# Nanobody variants against a DNA-binding protein

The target was a DNA-binding protein; the sequence modelled may be only one domain of it. The binder was a nanobody, a single antibody domain that meets its target mainly through three loops, CDR1 to CDR3.

Target sequence: MTQTDDATTWTETDHAPETTSAAAPARQPLLLTPDEAGARVRRSGGWMRRKAAAGEIPCTVLGRTILFSDTDLDDLVVMHHRPATG

Starting nanobody: EVQLVESGGGVVQPGGSLRLSCVASRIDVEYQLMAWYRQTPGNQRDWLATIDPAGELYYADSVKGRFTVSRDNAKNTVYLQMNSLRPEDTALYYCRDQTRGYWGQGTLVTVSS

Backbone model:
């Protein structure tokens, strides 16, 4: 039986619920919009676009769109880490 | 090899205007974050303006209202219109493909009385 109208994932965490045909959680997109990425780091999408345009944070340009990968967000966080100082 | 060639620099009096051009080869400016930077001796390059592939414009606070970035995709060229120039705008101006990290060689702008 194929998993049809549900966005079933291929994760190793198998869900075979008999209750509903509700899918496992939808897979996260590989690339996030500025609004989506901003939400992940508690910034607006506008801030994300401006900082990327200024070359101050990493981004992924696909076609005509500024997007962000998980790696871009991880790098952004690392870039802004302020180590504990005395 | 990607090349970005800036032109249009020169000497101008305070309050004057200049338009810089950046002609690109082996990339399509339409699909890049294309930016302008400037550099004074002994300092790092400062970001000024960017045009993104969707045509949105972004400016540093120091030049907002005085500088305008634009693009002509048919000529594969990016422009920086600089108005109300001040002596502190004296610098070497660079075009950058910010998506791929390429820099032009720069064009000198001198603002002096």
């Amino acid at each position: 039986m194929t998993q049809t109208d549900d966005a079933t994932t291929w994760t190793e965490t198998d869900h075979a619920p008999e209750t509903t045909s509700a899918a496992a959680p939808a897979r996260q997109p590989l690339l996030l919009t500025p609004d989506e990425a901003g939400a992940r780091v508690r910034r607006s999408g506008g801030w994300m676009r401006r900082k990327a345009a200024a070359g101050e944070i990493p981004c992924t340009v696909l076609g005509r769109t500024i997007l962000f990968s998980d790696t871009d967000l991880d790098d952004l966080v690392v870039m802004h880490h302020r180590p504990a100082t005395g | 090899e990607v090349q970005l060639v800036e032109s249009g620099g020169g000497v101008v009096q305070p309050g004057g205007s200049l338009r810089l051009s950046c002609v690109a080869s082996r990339i399509d400016v339409e699909y890049q974050l294309m930016a302008w930077y400037r550099q004074t001796p002994g300092n790092q390059r400062d970001w000024l303006a960017t045009i993104d592939p969707a045509g949105e414009l972004y400016y540093a606070d120091s030049v907002k209202g005085r500088f305008t970035v634009s693009r002509d995709n048919a000529k594969n060229t990016v422009y920086l219109q600089m108005n109300s120039l001040r002596p502190e705008d004296t610098a070497l101006y660079y075009c950058r493909d910010q998506t791929r990290g390429y820099w032009g060689q720069g064009t000198l702008v001198t603002v002096s009385s």

Residues are numbered sequentially along each chain as shown, not by an antibody scheme. Every structure and every effect on binding described here was computed by a structure prediction model that judged the interface; nothing was measured.

## The site

The target's site combined a helical stretch (R49, R50, A52, A53, A54), two strand residues (V61, I66) and loop residues (G55, C59, G63, R64). It therefore offered positive charge from arginines, a shallow surface of small alanines, and a greasy patch around V61 and I66.

In the starting model, binder residues W47, T50 and Q98 each hydrogen-bonded through their side chains to the backbone of target A53. Binder L33 and D52 lay against I66, with L33 also touching V61. Y58 covered R49, R50 and A53. Binder E30 formed a salt bridge with R64, Y31 and P53 sat against that same arginine, and T99 touched V61. Binder R71, in the framework, placed a like charge near R64.

Each variant below was built on the parent, meaning the best design up to that point.

## 1. T50N

This swap was in CDR2. In the parent, T50 hydrogen-bonded to the backbone of target A53 and rested against that residue.

Regarding the target, the T50N variant was predicted to be a much worse binder than the parent, which stayed unchanged. The model could not place N50 reliably. Asparagine can also hydrogen-bond, so the contacts alone don't explain the size of the loss.

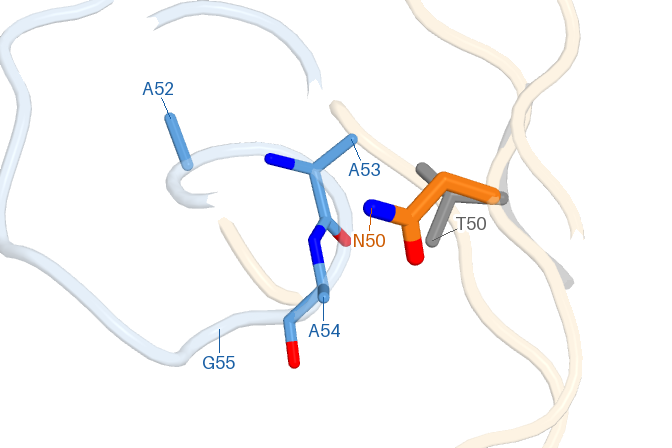
T50N laid onto the earlier design's pose, with the old side chain in gray, the new one in orange and target residues A52, A53, A54 and G55 in blue. Dashes in these pictures mark polar contacts in a single prediction; the text counts only contacts that most of the models share.

## 2. L33P

L33, in CDR1, touched target V61 and I66 with its greasy side chain. Here it became proline.

Our model suggests that L33P strongly hinders recognition of the target, so leucine stayed. No trustworthy position emerged for P33. Proline is smaller and more rigid than leucine, which may have left the greasy patch poorly covered.

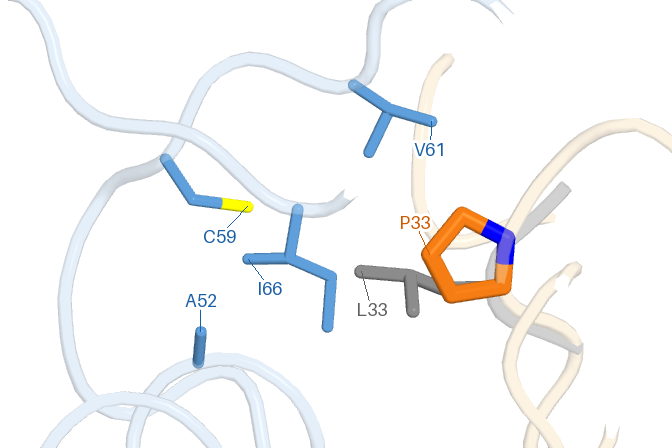
L33P laid onto the earlier design's pose, near target residues A52, C59, V61 and I66.

## 3. T50R

The swap put a long, positively charged side chain at CDR2 position 50, where T50 held the backbone of target A53.

T50R, applied to this binder, was predicted to yield a much looser binder of the target, and the parent kept T50. The modelled interface around R50 was not dependable. Arginine's bulk was probably a poor fit beside the small alanines, and its charge matched that of the nearby target arginines.

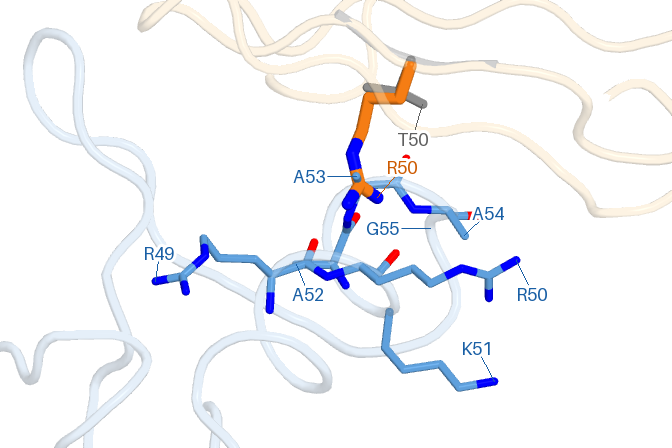
T50R laid onto the earlier design's pose, with target residues R49 to G55 drawn.

## 4. Q98F

Q98, in CDR3, hydrogen-bonded to the backbone of target A53 and touched G55. Phenylalanine replaced it.

Here's my read on Q98F: probably no real difference in predicted affinity. The parent was kept. F98 lost the hydrogen bond but lay against A53, A54 and G55, while binder T99 lost its contact with V61. The likely reading is a trade of polar contact for greasy contact.

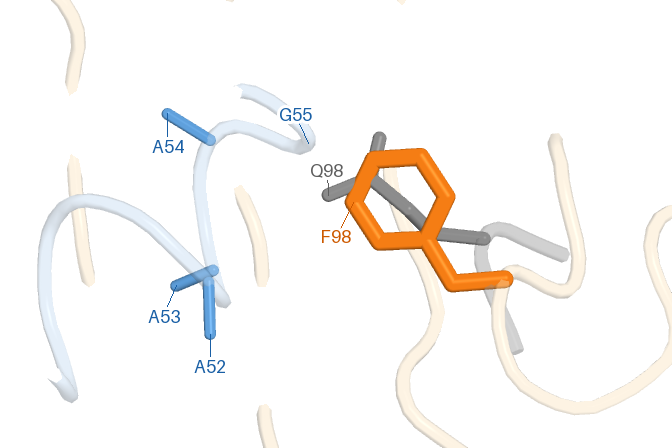
Q98F beside target residues A52, A53, A54 and G55.

## 5. D52S

D52, in CDR2, sat against target I66. The swap to serine shortened the side chain and removed its charge.

Regarding the target, the D52S variant was predicted to be a much worse binder than the parent, so D52 remained. S52 had no reliable modelled placement. Serine's smaller side chain probably offered I66 too little contact.

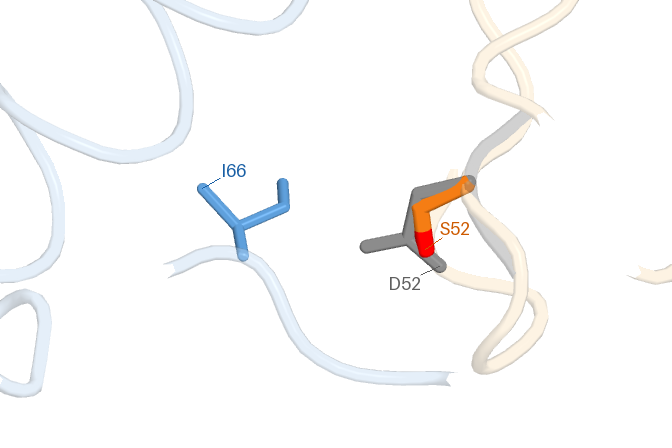
D52S laid onto the earlier design's pose, near target residue I66.

## 6. Y58F

Y58, in CDR2, lay across target R49, R50 and A53. Phenylalanine keeps the aromatic ring and drops the hydroxyl.

Our model suggests that Y58F greatly enhances recognition of the target, and F58 was carried forward into the parent. F58 kept all three contacts. Elsewhere, binder E56 gained a salt bridge with R49, while Q98 lost its contact with G55. The hydroxyl had no recorded polar partner, so removing it probably cost little; the new salt bridge may account for some of the gain.

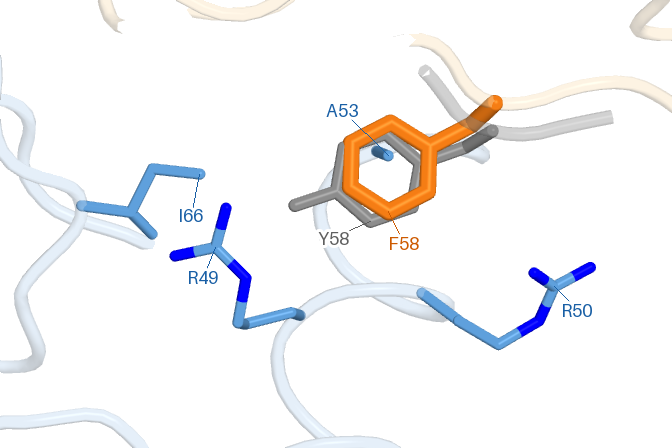
Y58F with target residues R49, R50, A53 and I66.

## 7. Q98D

In the new parent, Q98 still hydrogen-bonded to the backbone of target A53. The swap replaced it with a shorter, negatively charged residue.

Q98D, applied to this binder, was predicted to yield a much looser binder of the target, and Q98 was retained. The model gave no settled arrangement for D98. A charged side chain was probably unwelcome beside uncharged alanines, whereas the uncharged Q98F had been tolerated.

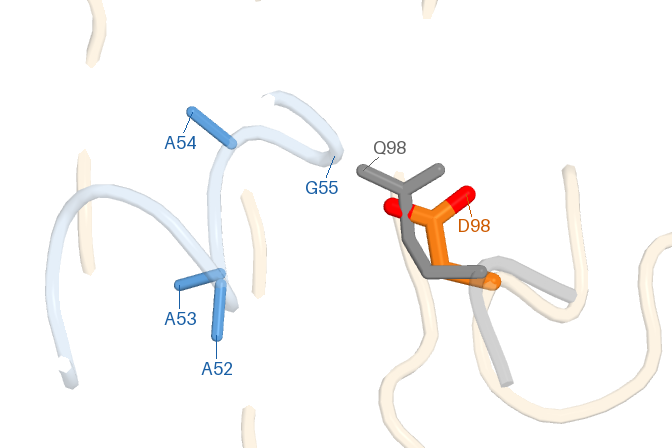
Q98D near target residues A52, A53, A54 and G55.

## 8. F58V

F58 covered target R49, R50 and A53. Valine is also greasy, but smaller and without a ring.

Here's my read on F58V: probably a large loss in predicted affinity. The parent kept F58. V58 still touched R50 and A53 but no longer reached R49. Binder W47 lost its hydrogen bond to the backbone of A53, although Q98 regained contact with G55. Valine was probably too small to replace the ring.

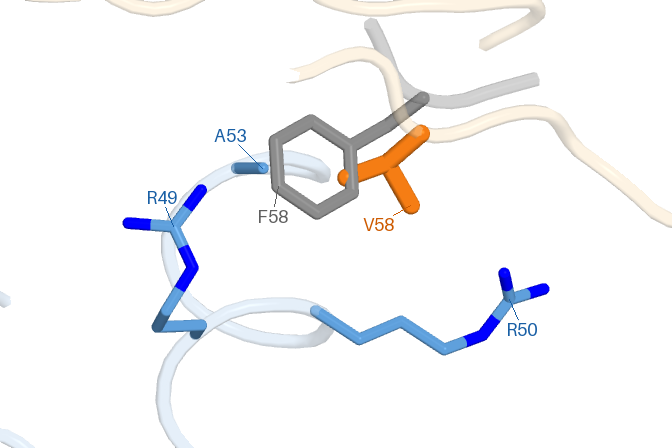
F58V with target residues R49, R50 and A53.

## 9. Y31F + E56R + Y59T

This variant changed three residues. Y31, in CDR1, touched target G63 and R64; E56, in CDR2, formed the salt bridge with R49; Y59, also in CDR2, made only slight contact with R50.

Regarding the target, the Y31F + E56R + Y59T variant was predicted to be a much worse binder than the parent, and none of the swaps was kept. None of the new side chains had a dependable placement. E56R put positive charge where a negative one had met R49, a plausible source of repulsion, but the three effects can't be separated.

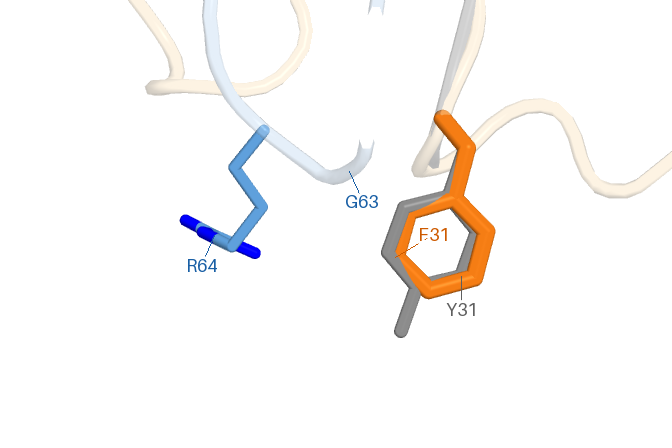
Y31F laid onto the earlier design's pose, near target residues G63 and R64.

## 10. Y31F + F58L + Y59W

Y31 again became phenylalanine, this time alongside two other swaps. F58 covered target R49, R50 and A53, and Y59 grazed R50.

Our model suggests that Y31F + F58L + Y59W strongly hinders recognition of the target, so the parent was unchanged. The model settled on no reliable contacts for the three new residues. Loss of the ring at position 58 may have contributed, in line with F58V, but the combination doesn't prove it.

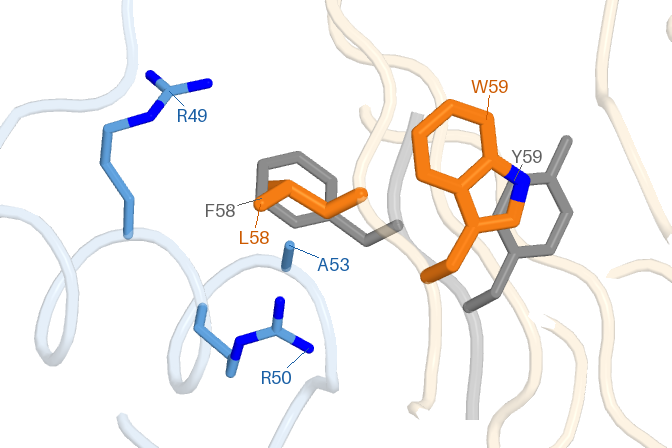
F58L and Y59W near target residues R49, R50 and A53.

## 11. D28T + D52M + G55D

D28, in CDR1, had no steady contact with the target. In CDR2, D52 formed a salt bridge with target R49 and touched I66, while G55 of the binder made no steady contact.

D28T + D52M + G55D, applied to this binder, was predicted to yield a tighter binder of the target, and all three swaps joined the parent. M52 gave up the salt bridge but lay against A53 and I66, while D55 formed a salt bridge with R64. Binder L33 now touched A52 and C59 instead of V61, and P53 reached I66. T28 still had no steady contact. Opposite charges at D55 and R64 probably helped, though no single swap can take the credit.

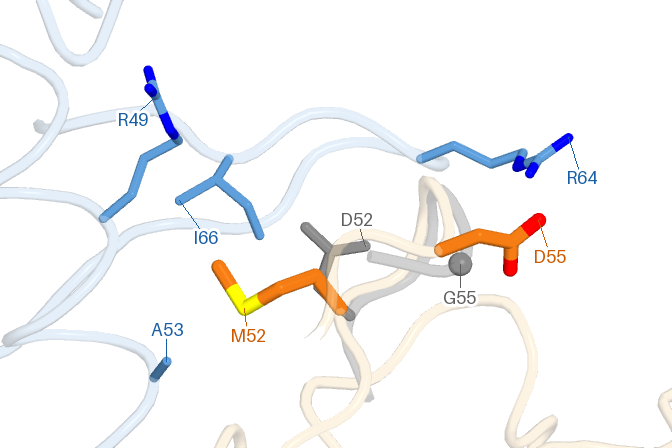
D52M and G55D with target residues R49, A53, R64 and I66.

## 12. T50F

T50 still hydrogen-bonded to the backbone of target A53 and rested against it. The swap brought in a large aromatic ring that cannot make a side-chain hydrogen bond of that kind.

Here's my read on T50F: probably a large loss in predicted affinity. T50 stayed in the parent. F50 could not be placed with confidence. Its size and the lost hydrogen bond are both plausible causes.

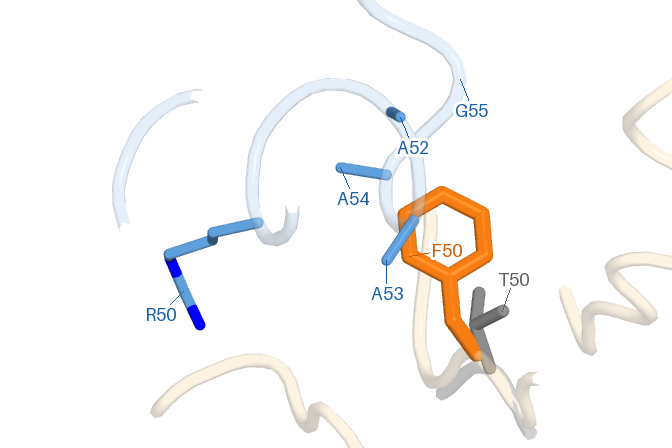
T50F laid onto the earlier design's pose, near target residues R50, A52, A53, A54 and G55.

## 13. Y31T + T50M + P53N

Y31 touched target G63 and R64, and T50 held the backbone of A53. P53 touched R64 and I66, and its own backbone hydrogen-bonded to R64.

Regarding the target, the Y31T + T50M + P53N variant was predicted to be a much worse binder than the parent, and all three swaps were dropped. The model offered no credible pose for the new residues. T50M removed a hydrogen-bonding side chain, a likely contributor, but the shares of the other two swaps remain unknown.

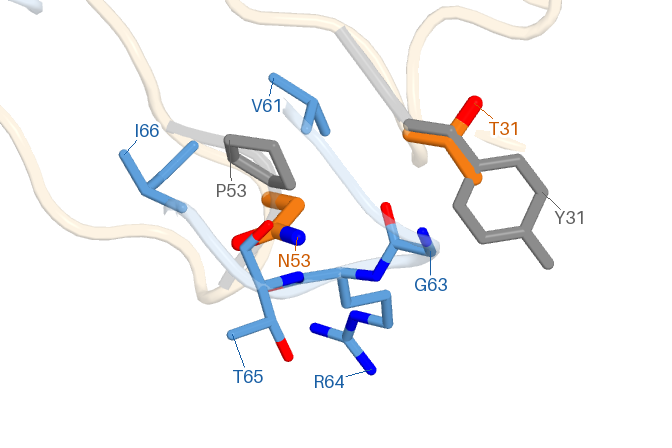
Y31T and P53N laid onto the earlier design's pose, near target residues V61, G63, R64, T65 and I66.

## 14. M52F

M52 lay against target A53 and I66. Phenylalanine is another large, greasy residue, but aromatic.

Our model suggests that M52F does not materially affect recognition of the target, and the parent kept M52. F52 held both contacts and added R49, while Q98 regained G55. Against that, binder Y59 lost a backbone hydrogen bond to R50. The similar greasy character of the two side chains probably explains the near-tie.

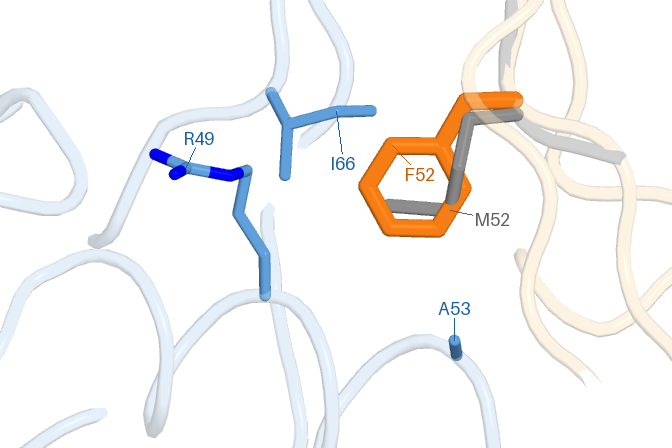
M52F with target residues R49, A53 and I66.

## 15. F58P

F58 still covered target R49, R50 and A53. The swap replaced its aromatic ring with proline's small, rigid one.

F58P, applied to this binder, was predicted to yield a much looser binder of the target, so F58 remained. P58 had no trustworthy modelled position. Proline probably lacked the size and aromatic surface to cover the two arginines.

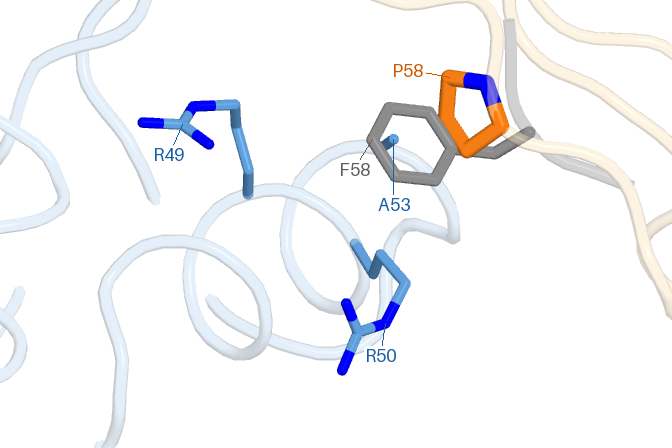
F58P near target residues R49, R50 and A53.

## 16. A54Q

A54, in CDR2, made only marginal contact with target R64. Glutamine is longer and polar.

Here's my read on A54Q: probably a loss in predicted affinity. A54 stayed in the parent. Q54 did hydrogen-bond to the backbone of R64 and lie against that residue, but P53 lost its own backbone hydrogen bond to R64 and Y31 lost contact with G63. The new contacts seem to have displaced older ones rather than added to them.

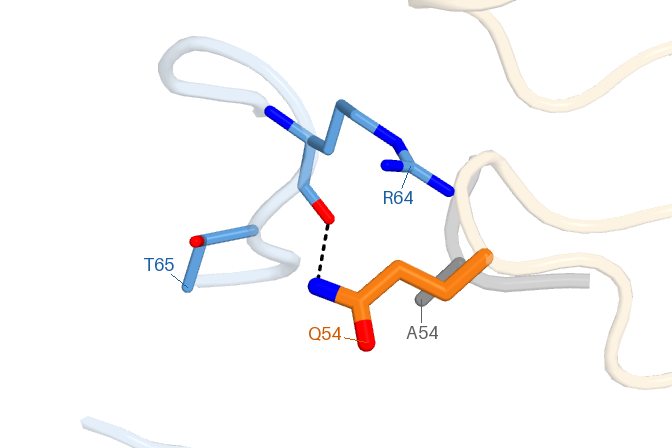
A54Q with target residues R64 and T65.

## 17. A54D

The same alanine, with its slight contact to target R64, was replaced by a short, negatively charged residue.

Regarding the target, the A54D variant was predicted to be a better binder than the parent, and D54 was carried forward. D54 formed a salt bridge with R49, and P53 gained contact with V61, while L33 lost I66. The attraction between opposite charges probably outweighed that lost contact.

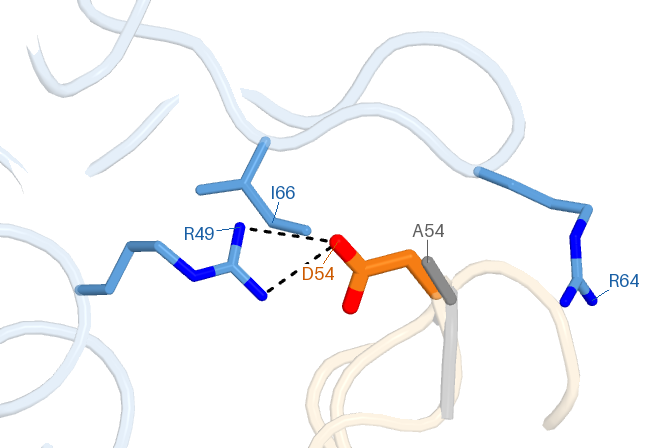
A54D with target residues R49, R64 and I66.

## 18. L33D + D54V + E56Y

L33 touched target A52 and C59, while D54 and E56 each formed a salt bridge with R49. The three swaps put a charge at position 33 and removed one from each of the other two.

Our model suggests that L33D + D54V + E56Y strongly hinders recognition of the target, so the parent stood. No dependable placement was found for the new side chains. Losing both negative partners of R49 probably hurt, but L33D may have mattered as much.

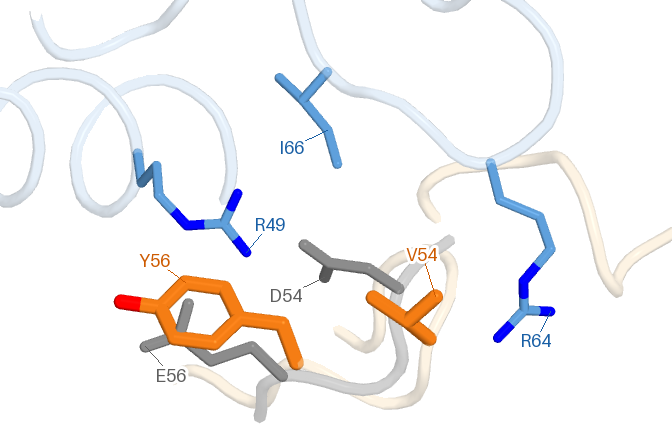
D54V and E56Y laid onto the earlier design's pose, near target residues R49, R64 and I66.

## The best design

The best design was the A54D variant, carrying D28T + D52M + A54D + G55D + Y58F relative to the start. It was predicted to be a much better binder than the starting nanobody, with a confidently modelled interface.

Final nanobody: EVQLVESGGGVVQPGGSLRLSCVASRITVEYQLMAWYRQTPGNQRDWLATIMPDDELFYADSVKGRFTVSRDNAKNTVYLQMNSLRPEDTALYYCRDQTRGYWGQGTLVTVSS

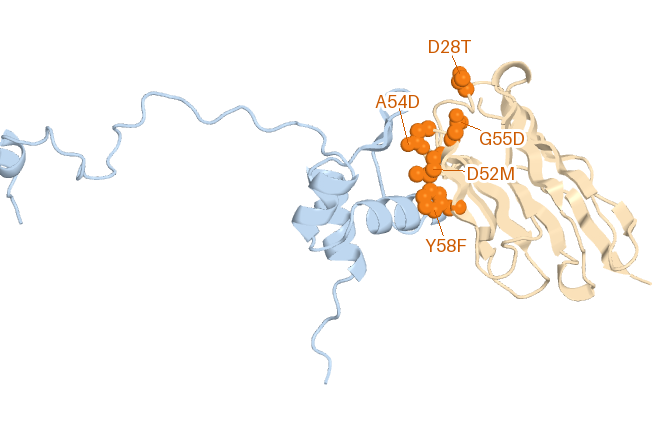
The whole final complex, with the target in pale blue, the binder in pale orange and the side chains that differ from the start as orange spheres.

## What this target wants from a binder

The predictions favor negative charge facing the target's arginines. A54D gave the clearest evidence, pairing with R49. D55 with R64 fits the same idea, but arrived with two other swaps. E56 also paired with R49, and both variants that replaced it did much worse, though always alongside other changes. E30 paired with R64 and was never varied. Polarity alone was not enough at position 54, where glutamine lost ground.

Position 58 wants an aromatic ring, and phenylalanine was preferred to tyrosine. Valine and proline each fell far behind, as did leucine in a combination. Position 52 appears to suit a large, greasy side chain: methionine and phenylalanine came out about level, while serine replacing the original aspartate was much worse.

Position 50 is best left as threonine, which holds the backbone of A53. Asparagine, arginine and phenylalanine each failed there in the model, and methionine failed in company. At position 98, uncharged glutamine or phenylalanine served about equally, while aspartate did not. Leucine at 33 is worth keeping: proline was much worse, and aspartate was part of a much worse combination.

Y31 and P53 are less certain, since their swaps were tested only in groups. W47, T99 and R71 were never varied, so R71's like charge near R64 remains an open question. Overall, the predictions advise against bulk at position 50, small side chains at 52 and 58, and positive charge facing R49 or R64.